# Designing a minibinder against a bacterial adenylate cyclase

The target is adenylate cyclase from a Verrucomicrobiota bacterium.

Target sequence: MSSVGAQKNGRVPSHREIERKFLIKRLPDKLHRWRHYPIAQGYLAIEPAGRQVRLRKQGNTASLTFKTGRAGAREEREIKLTAKQFAALWPATAGRRLRKMRYEIPWKDLLIEIDIYRGKLSGLVVAEVEFPNRVTCREFEPPPWFGREVTGEKHYSNVRLATE

Starting binder: EEEDDDDEEELEEDIRLLRRVLKPLRKIYRKEESSPDPEDPEEKESFIEAIESLIKAIEDYIKKLAKQ

Every structure and outcome here is a computed prediction, and nothing has been measured.

## The second helix

Problem. What does tryptophan in place of the binder's Leu54, in helix 2, do?

Solution. The candidate scores below the starting design and is set aside. Leucine nestles against the target's Leu81, Gln85 and Leu89, whereas tryptophan yields no reliable binding pose, probably because its rings are too bulky.

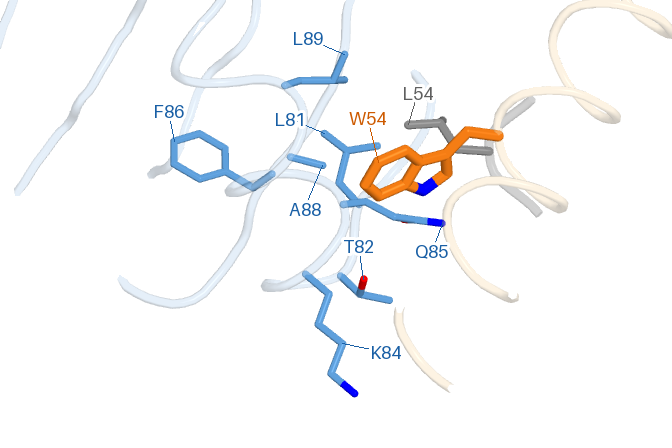
Tryptophan (orange) in place of Leu54 (gray), overlaid on the earlier pose near the target's Leu81, Gln85 and Leu89 (blue). Each close-up shows one of several predicted models, with close polar atoms joined by dashes; the text follows the consensus of the predictions, so the two can differ.

Problem. Further along helix 2, how does glutamate fare in place of Lys64?

Solution. It is far superior by the score and is kept. Lysine sits near the target's Arg77, positive against positive; glutamate turns that likely repulsion into a salt bridge. The binder's Glu10 also gains contacts with the target's Arg51, Gly69 and Arg70.

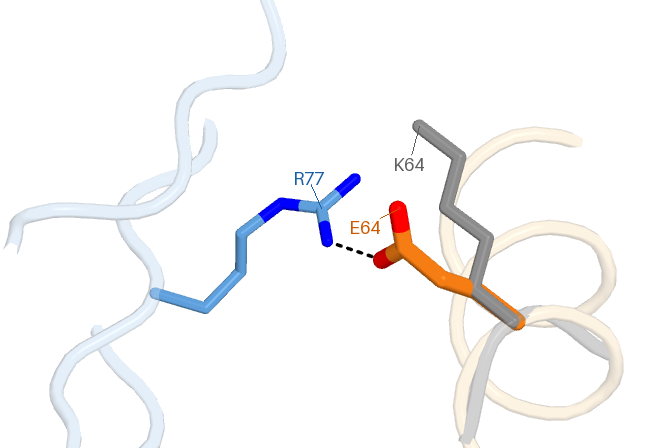
Glutamate in place of Lys64, near the target's Arg77.

Problem. What about glutamine in place of Ala57, also in helix 2?

Solution. The mutation is predicted to be beneficial and is carried forward. Alanine only grazes the target's Asn9 and Ile79, while the longer glutamine rests against Ile79, plausibly filling a gap.

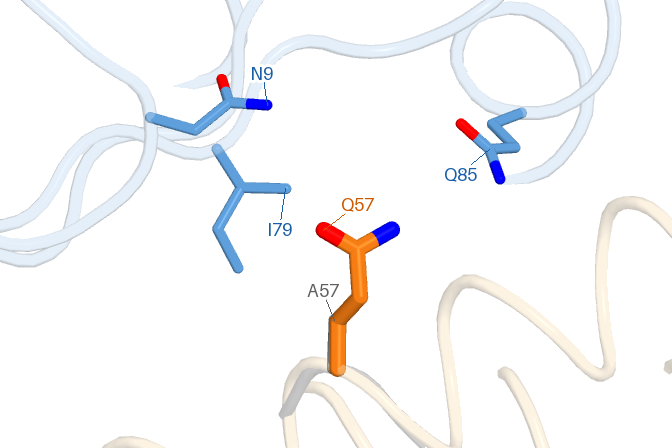
Glutamine in place of Ala57, beside the target's Asn9, Ile79 and Gln85.

## Around the target's arginines and the binder's N-terminus

Problem. Helix 1 receives lysine in place of Glu10 and asparagine in place of Asp14; helix 2, glutamine in place of Ser46 and arginine in place of Tyr61. What follows?

Solution. The candidate scores far below the best design so far and is dropped. Originally, the acids form salt bridges with the target's Arg70 and Arg51, serine hydrogen-bonds to its Lys84, and tyrosine lies against its Phe66 and Arg77. Now no dependable pose emerges. Added positive charge facing arginines is a likely cause, though no mutation is isolated.

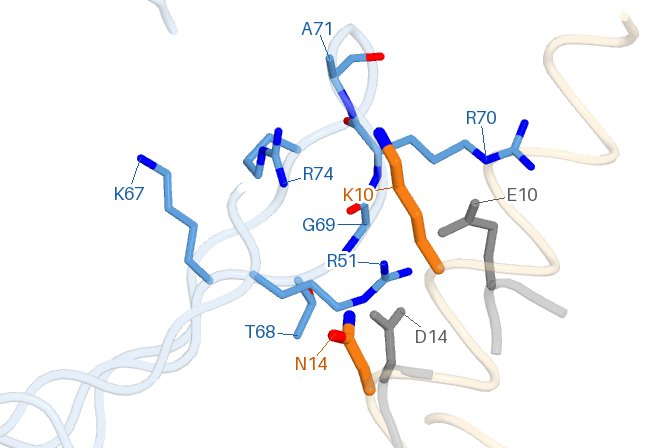
Lysine in place of Glu10 and asparagine in place of Asp14, overlaid on the earlier pose near the target's Arg51 and Arg70.

Problem. What happens with lysine back in place of Glu64?

Solution. The reversal is predicted to be strongly deleterious, so glutamate stays. The salt bridge to the target's Arg77 disappears, lysine finds no lasting partner, and the binder's Gln57 leaves the target's Ile79. This supports charge pairing as the reason for the earlier gain.

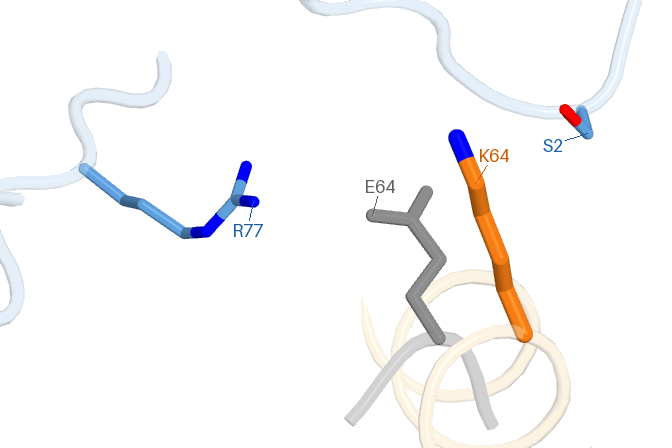
Lysine in place of Glu64, with the target's Ser2 and Arg77.

Problem. Does threonine in place of Asp4, early in helix 1, matter?

Solution. It is predicted to be neutral and is not adopted. Neither side chain maintains contact with the target.

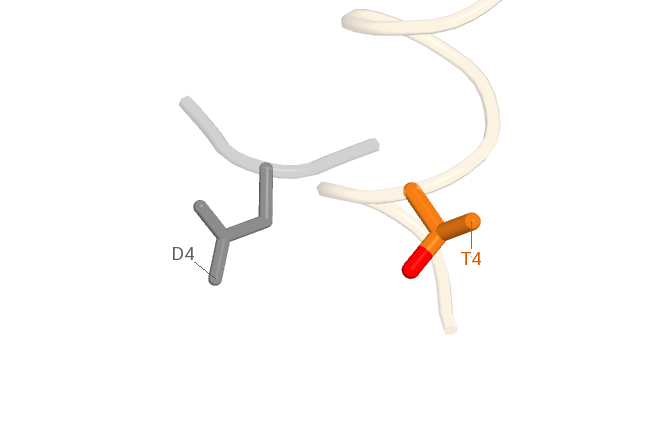
Threonine in place of Asp4, with no target residue close enough to draw.

Problem. And aspartate in place of nearby Glu2?

Solution. The candidate scores about level, so glutamate remains. Both acids lack a steady partner on the target.

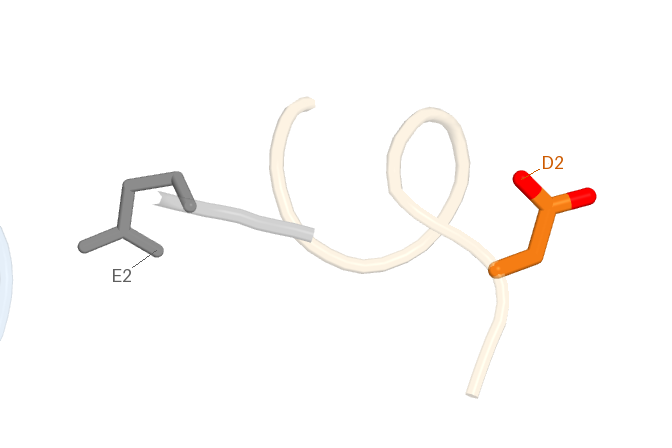
Aspartate in place of Glu2, with no target residue in range.

Problem. How does aspartate fare in place of Glu10?

Solution. The score is essentially unchanged, and glutamate is retained. Both acids form a backbone hydrogen bond with the target's Arg51 and a salt bridge with its Arg70. Aspartate also pairs with Arg51's charge, to no evident advantage.

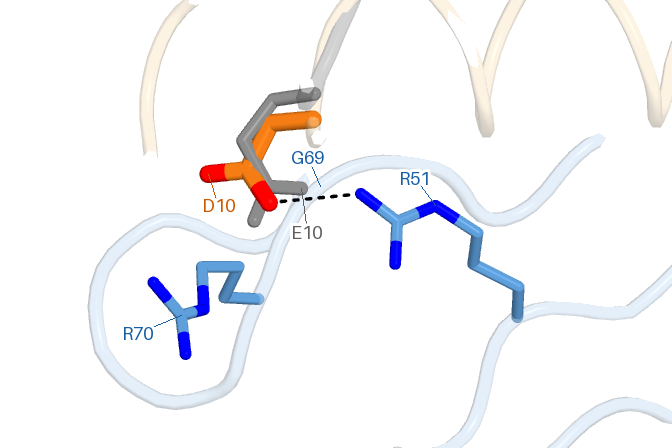
Aspartate in place of Glu10, near the target's Arg51, Gly69 and Arg70.

## The hydrophobic face and its borders

Problem. What does methionine do in place of Leu18, in helix 1?

Solution. It is inferior by the score and is discarded. Both residues touch the target's Phe66, but the binder's Tyr61 loses that ring, and its Glu10 loses the backbone hydrogen bond to the target's Arg51. The longer chain may crowd the space around Phe66.

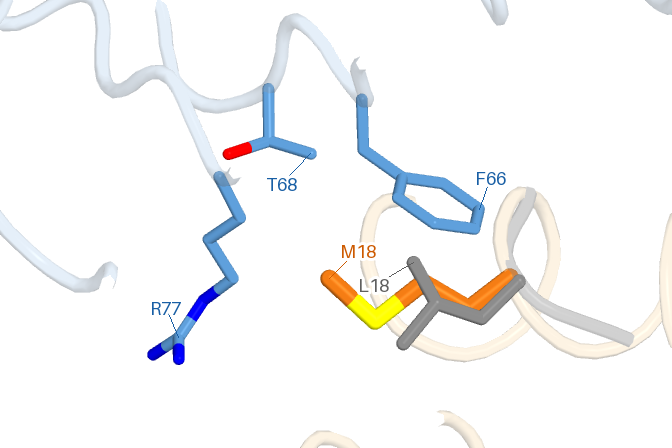
Methionine in place of Leu18, by the target's Phe66, Thr68 and Arg77.

Problem. Consider methionine in place of Leu18 and tryptophan in place of Arg20 in helix 1, with phenylalanine in place of Ile51 and tyrosine in place of Glu64 in helix 2. What results?

Solution. The combination is predicted to be strongly deleterious and is rejected. No trustworthy pose remains. The mutations remove the acid and base that paired with the target's Arg77 and Glu47, alter a contact with its Phe66, and add bulk near its Ala88. Their shares of the loss cannot be separated.

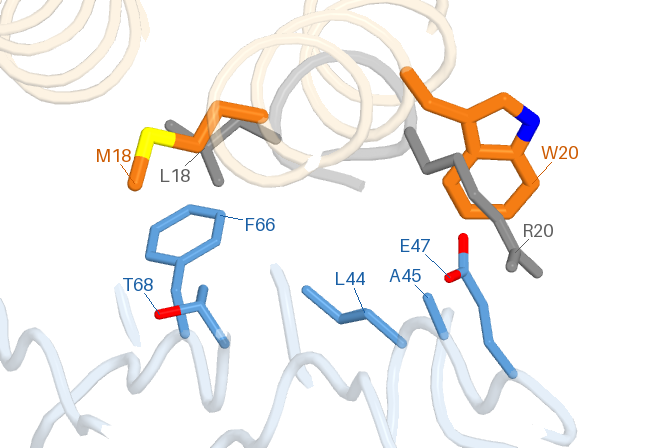
Tryptophan in place of Arg20 and methionine in place of Leu18, near the target's Glu47 and Phe66.

Problem. How does arginine fare in place of Phe47, in helix 2?

Solution. It scores on a par with the best design so far and is not kept. Phenylalanine leans on the target's Ala88, whereas arginine lies along its Lys84. The binder's Ile51 takes over the Ala88 contact, perhaps compensating.

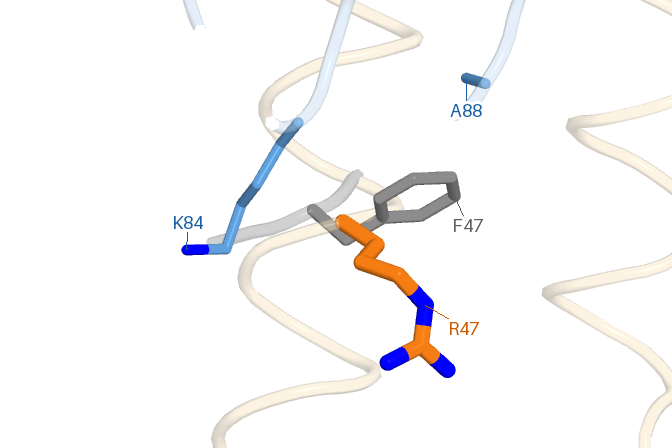
Arginine in place of Phe47, beside the target's Lys84 and Ala88.

Problem. What about valine in place of Leu18?

Solution. This candidate scores above the best design so far and replaces it. Valine still touches the target's Phe66. The binder's Glu10 loses its backbone hydrogen bond, as with methionine, so that loss cannot explain the opposite outcomes. A shorter side chain may simply fit more comfortably.

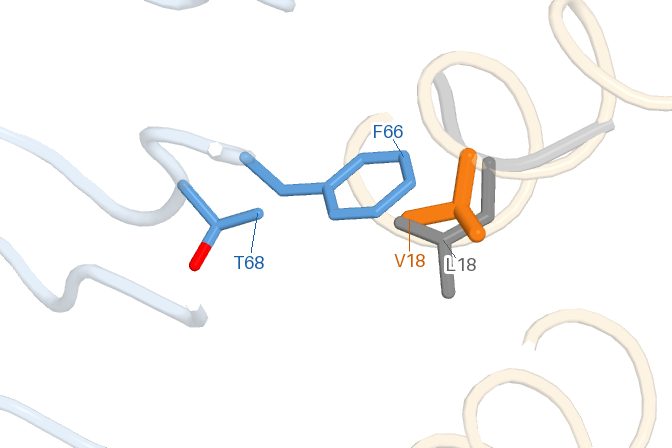
Valine in place of Leu18, next to the target's Phe66 and Thr68.

Problem. In this updated binder, what does tryptophan in place of Leu54 do?

Solution. It is far inferior by the score, and leucine stays. Leucine's contacts with the target's Leu81, Gln85 and Leu89 again give way to an uncertain pose, consistent with limited room.

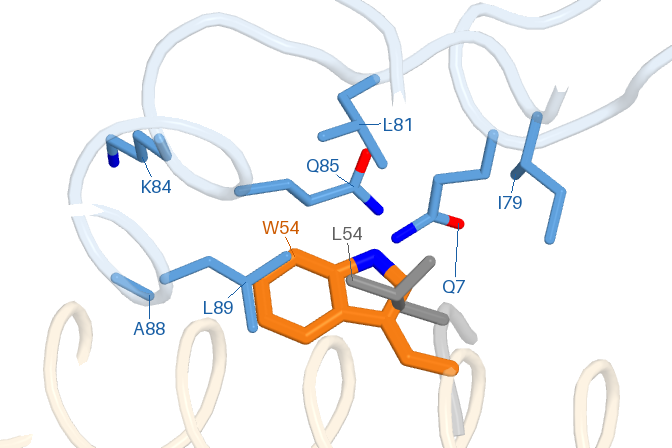
Tryptophan in place of Leu54, among the target's Leu81, Gln85 and Leu89.

Problem. What is the effect of valine in place of Ile58, in helix 2?

Solution. The prediction is neutral, and isoleucine is retained. Isoleucine presses on the target's Phe66, while valine only brushes Phe66 and Ile79. Close packing from this position seems dispensable.

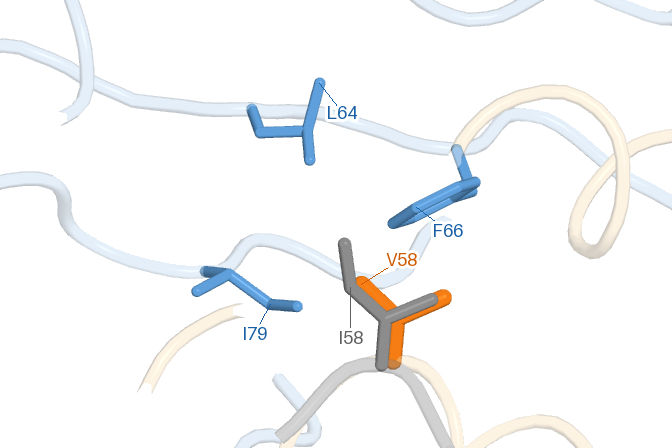
Valine in place of Ile58, near the target's Leu64, Phe66 and Ile79.

## Across both helices

Problem. Take arginine in place of Glu8 and lysine in place of Pro24 in helix 1, methionine in place of Phe47 in helix 2, and leucine in place of the terminal Gln68. How does the candidate compare?

Solution. It is superior by the score, and all four mutations are carried forward. On the binder, position 8 still has no steady contact, and position 68 still skims the target's Arg11. Methionine trades the target's Ala88 for its Lys84. Proline grazed the target's Ala92, while lysine approaches its like-charged Arg96. These contacts do not explain the gain. Removing proline may steady the helix, but that is untested alone.

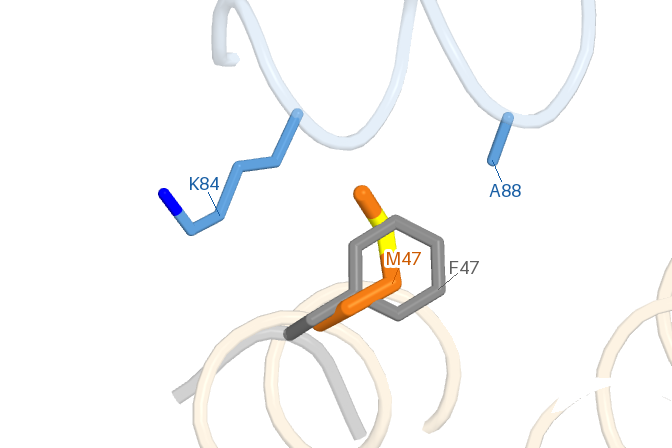
Methionine in place of Phe47, by the target's Lys84 and Ala88.

Problem. Helix 1 takes serine in place of Glu13 and phenylalanine in place of both Asp14 and Leu17, while helix 2 takes methionine in place of Leu54. What happens?

Solution. The candidate scores far below the best design so far and is abandoned. The phenylalanines spread over more of the target, including Arg51, and methionine preserves leucine's contacts. However, serine largely withdraws from Arg51, and the binder's Asp14 no longer supplies its salt bridge to that arginine or its hydrogen bond to the target's Gly69 backbone. Those polar losses may outweigh the added packing, though the mutations are not separated.

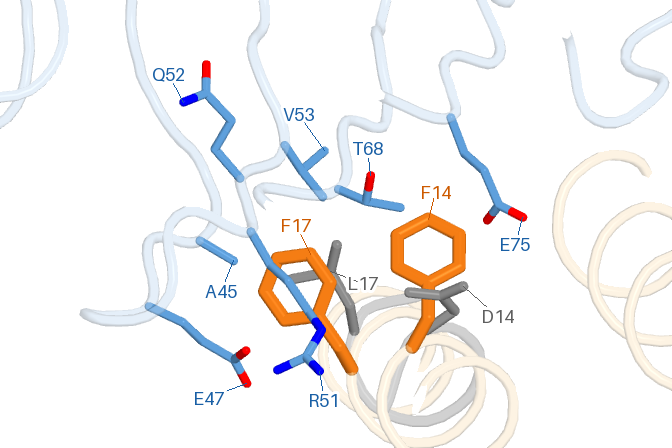
Phenylalanine in place of Asp14 and Leu17, near the target's Glu47, Arg51, Val53 and Thr68.

Problem. In the current binder, how does aspartate fare in place of Glu10?

Solution. It is again predicted to be neutral, so glutamate stays. Both acids engage the target's Arg51, and aspartate adds a salt bridge to its Arg70. Either length appears to serve.

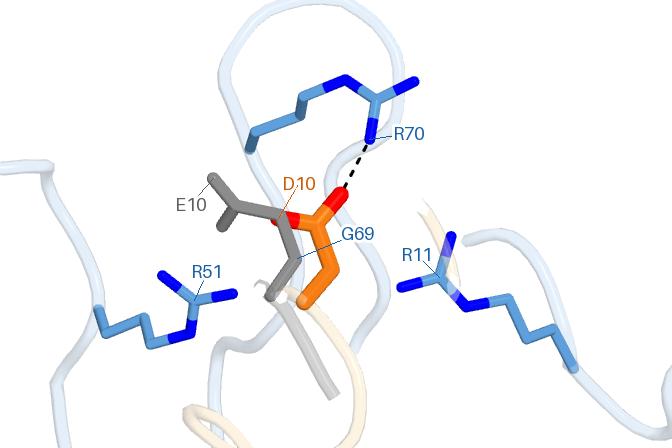
Aspartate in place of Glu10, with the target's Arg11, Arg51, Gly69 and Arg70.

## What the target wants

The best design overall scores far above the start and has a confidently predicted interface. It carries the mutations to Arg8, Val18, Lys24, Met47, Gln57, Glu64 and Leu68.

Final binder: EEEDDDDREELEEDIRLVRRVLKKLRKIYRKEESSPDPEDPEEKESMIEAIESLIKQIEDYIKELAKL

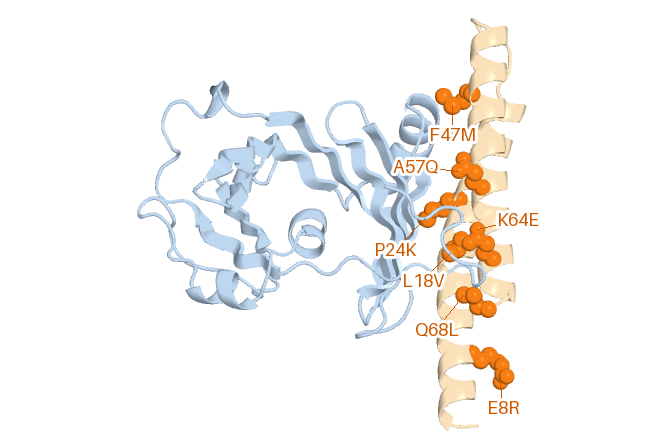
The final complex, with the target pale blue, the binder pale orange and the mutated side chains as orange spheres.

The predictions favor acids facing the target's arginines. The clearest case is the binder's Glu64, opposite Arg77. Binder positions 7, 10 and 14 also present acids to the target's Arg70 and Arg51, with either acid tolerated at 10. The binder's Arg20 and Glu43 pair with the target's Glu47 and Lys84.

For packing, the predictions favor modest aliphatic side chains: valine at binder position 18 against the target's Phe66, and leucine at 54 against its Leu81, Gln85 and Leu89. The binder's Leu17, Val21, Leu25, Ile28 and Tyr61 extend this surface. Glutamine is preferred to alanine at 57, although its contact with the target's Ile79 does not persist in the final model. Positions 47 and 58 allow some variation.

The predictions disfavor tryptophan at binder position 54, methionine at 18 and lysine at 64. Removing the acid at 14 also looks risky, though it is only tried alongside other mutations.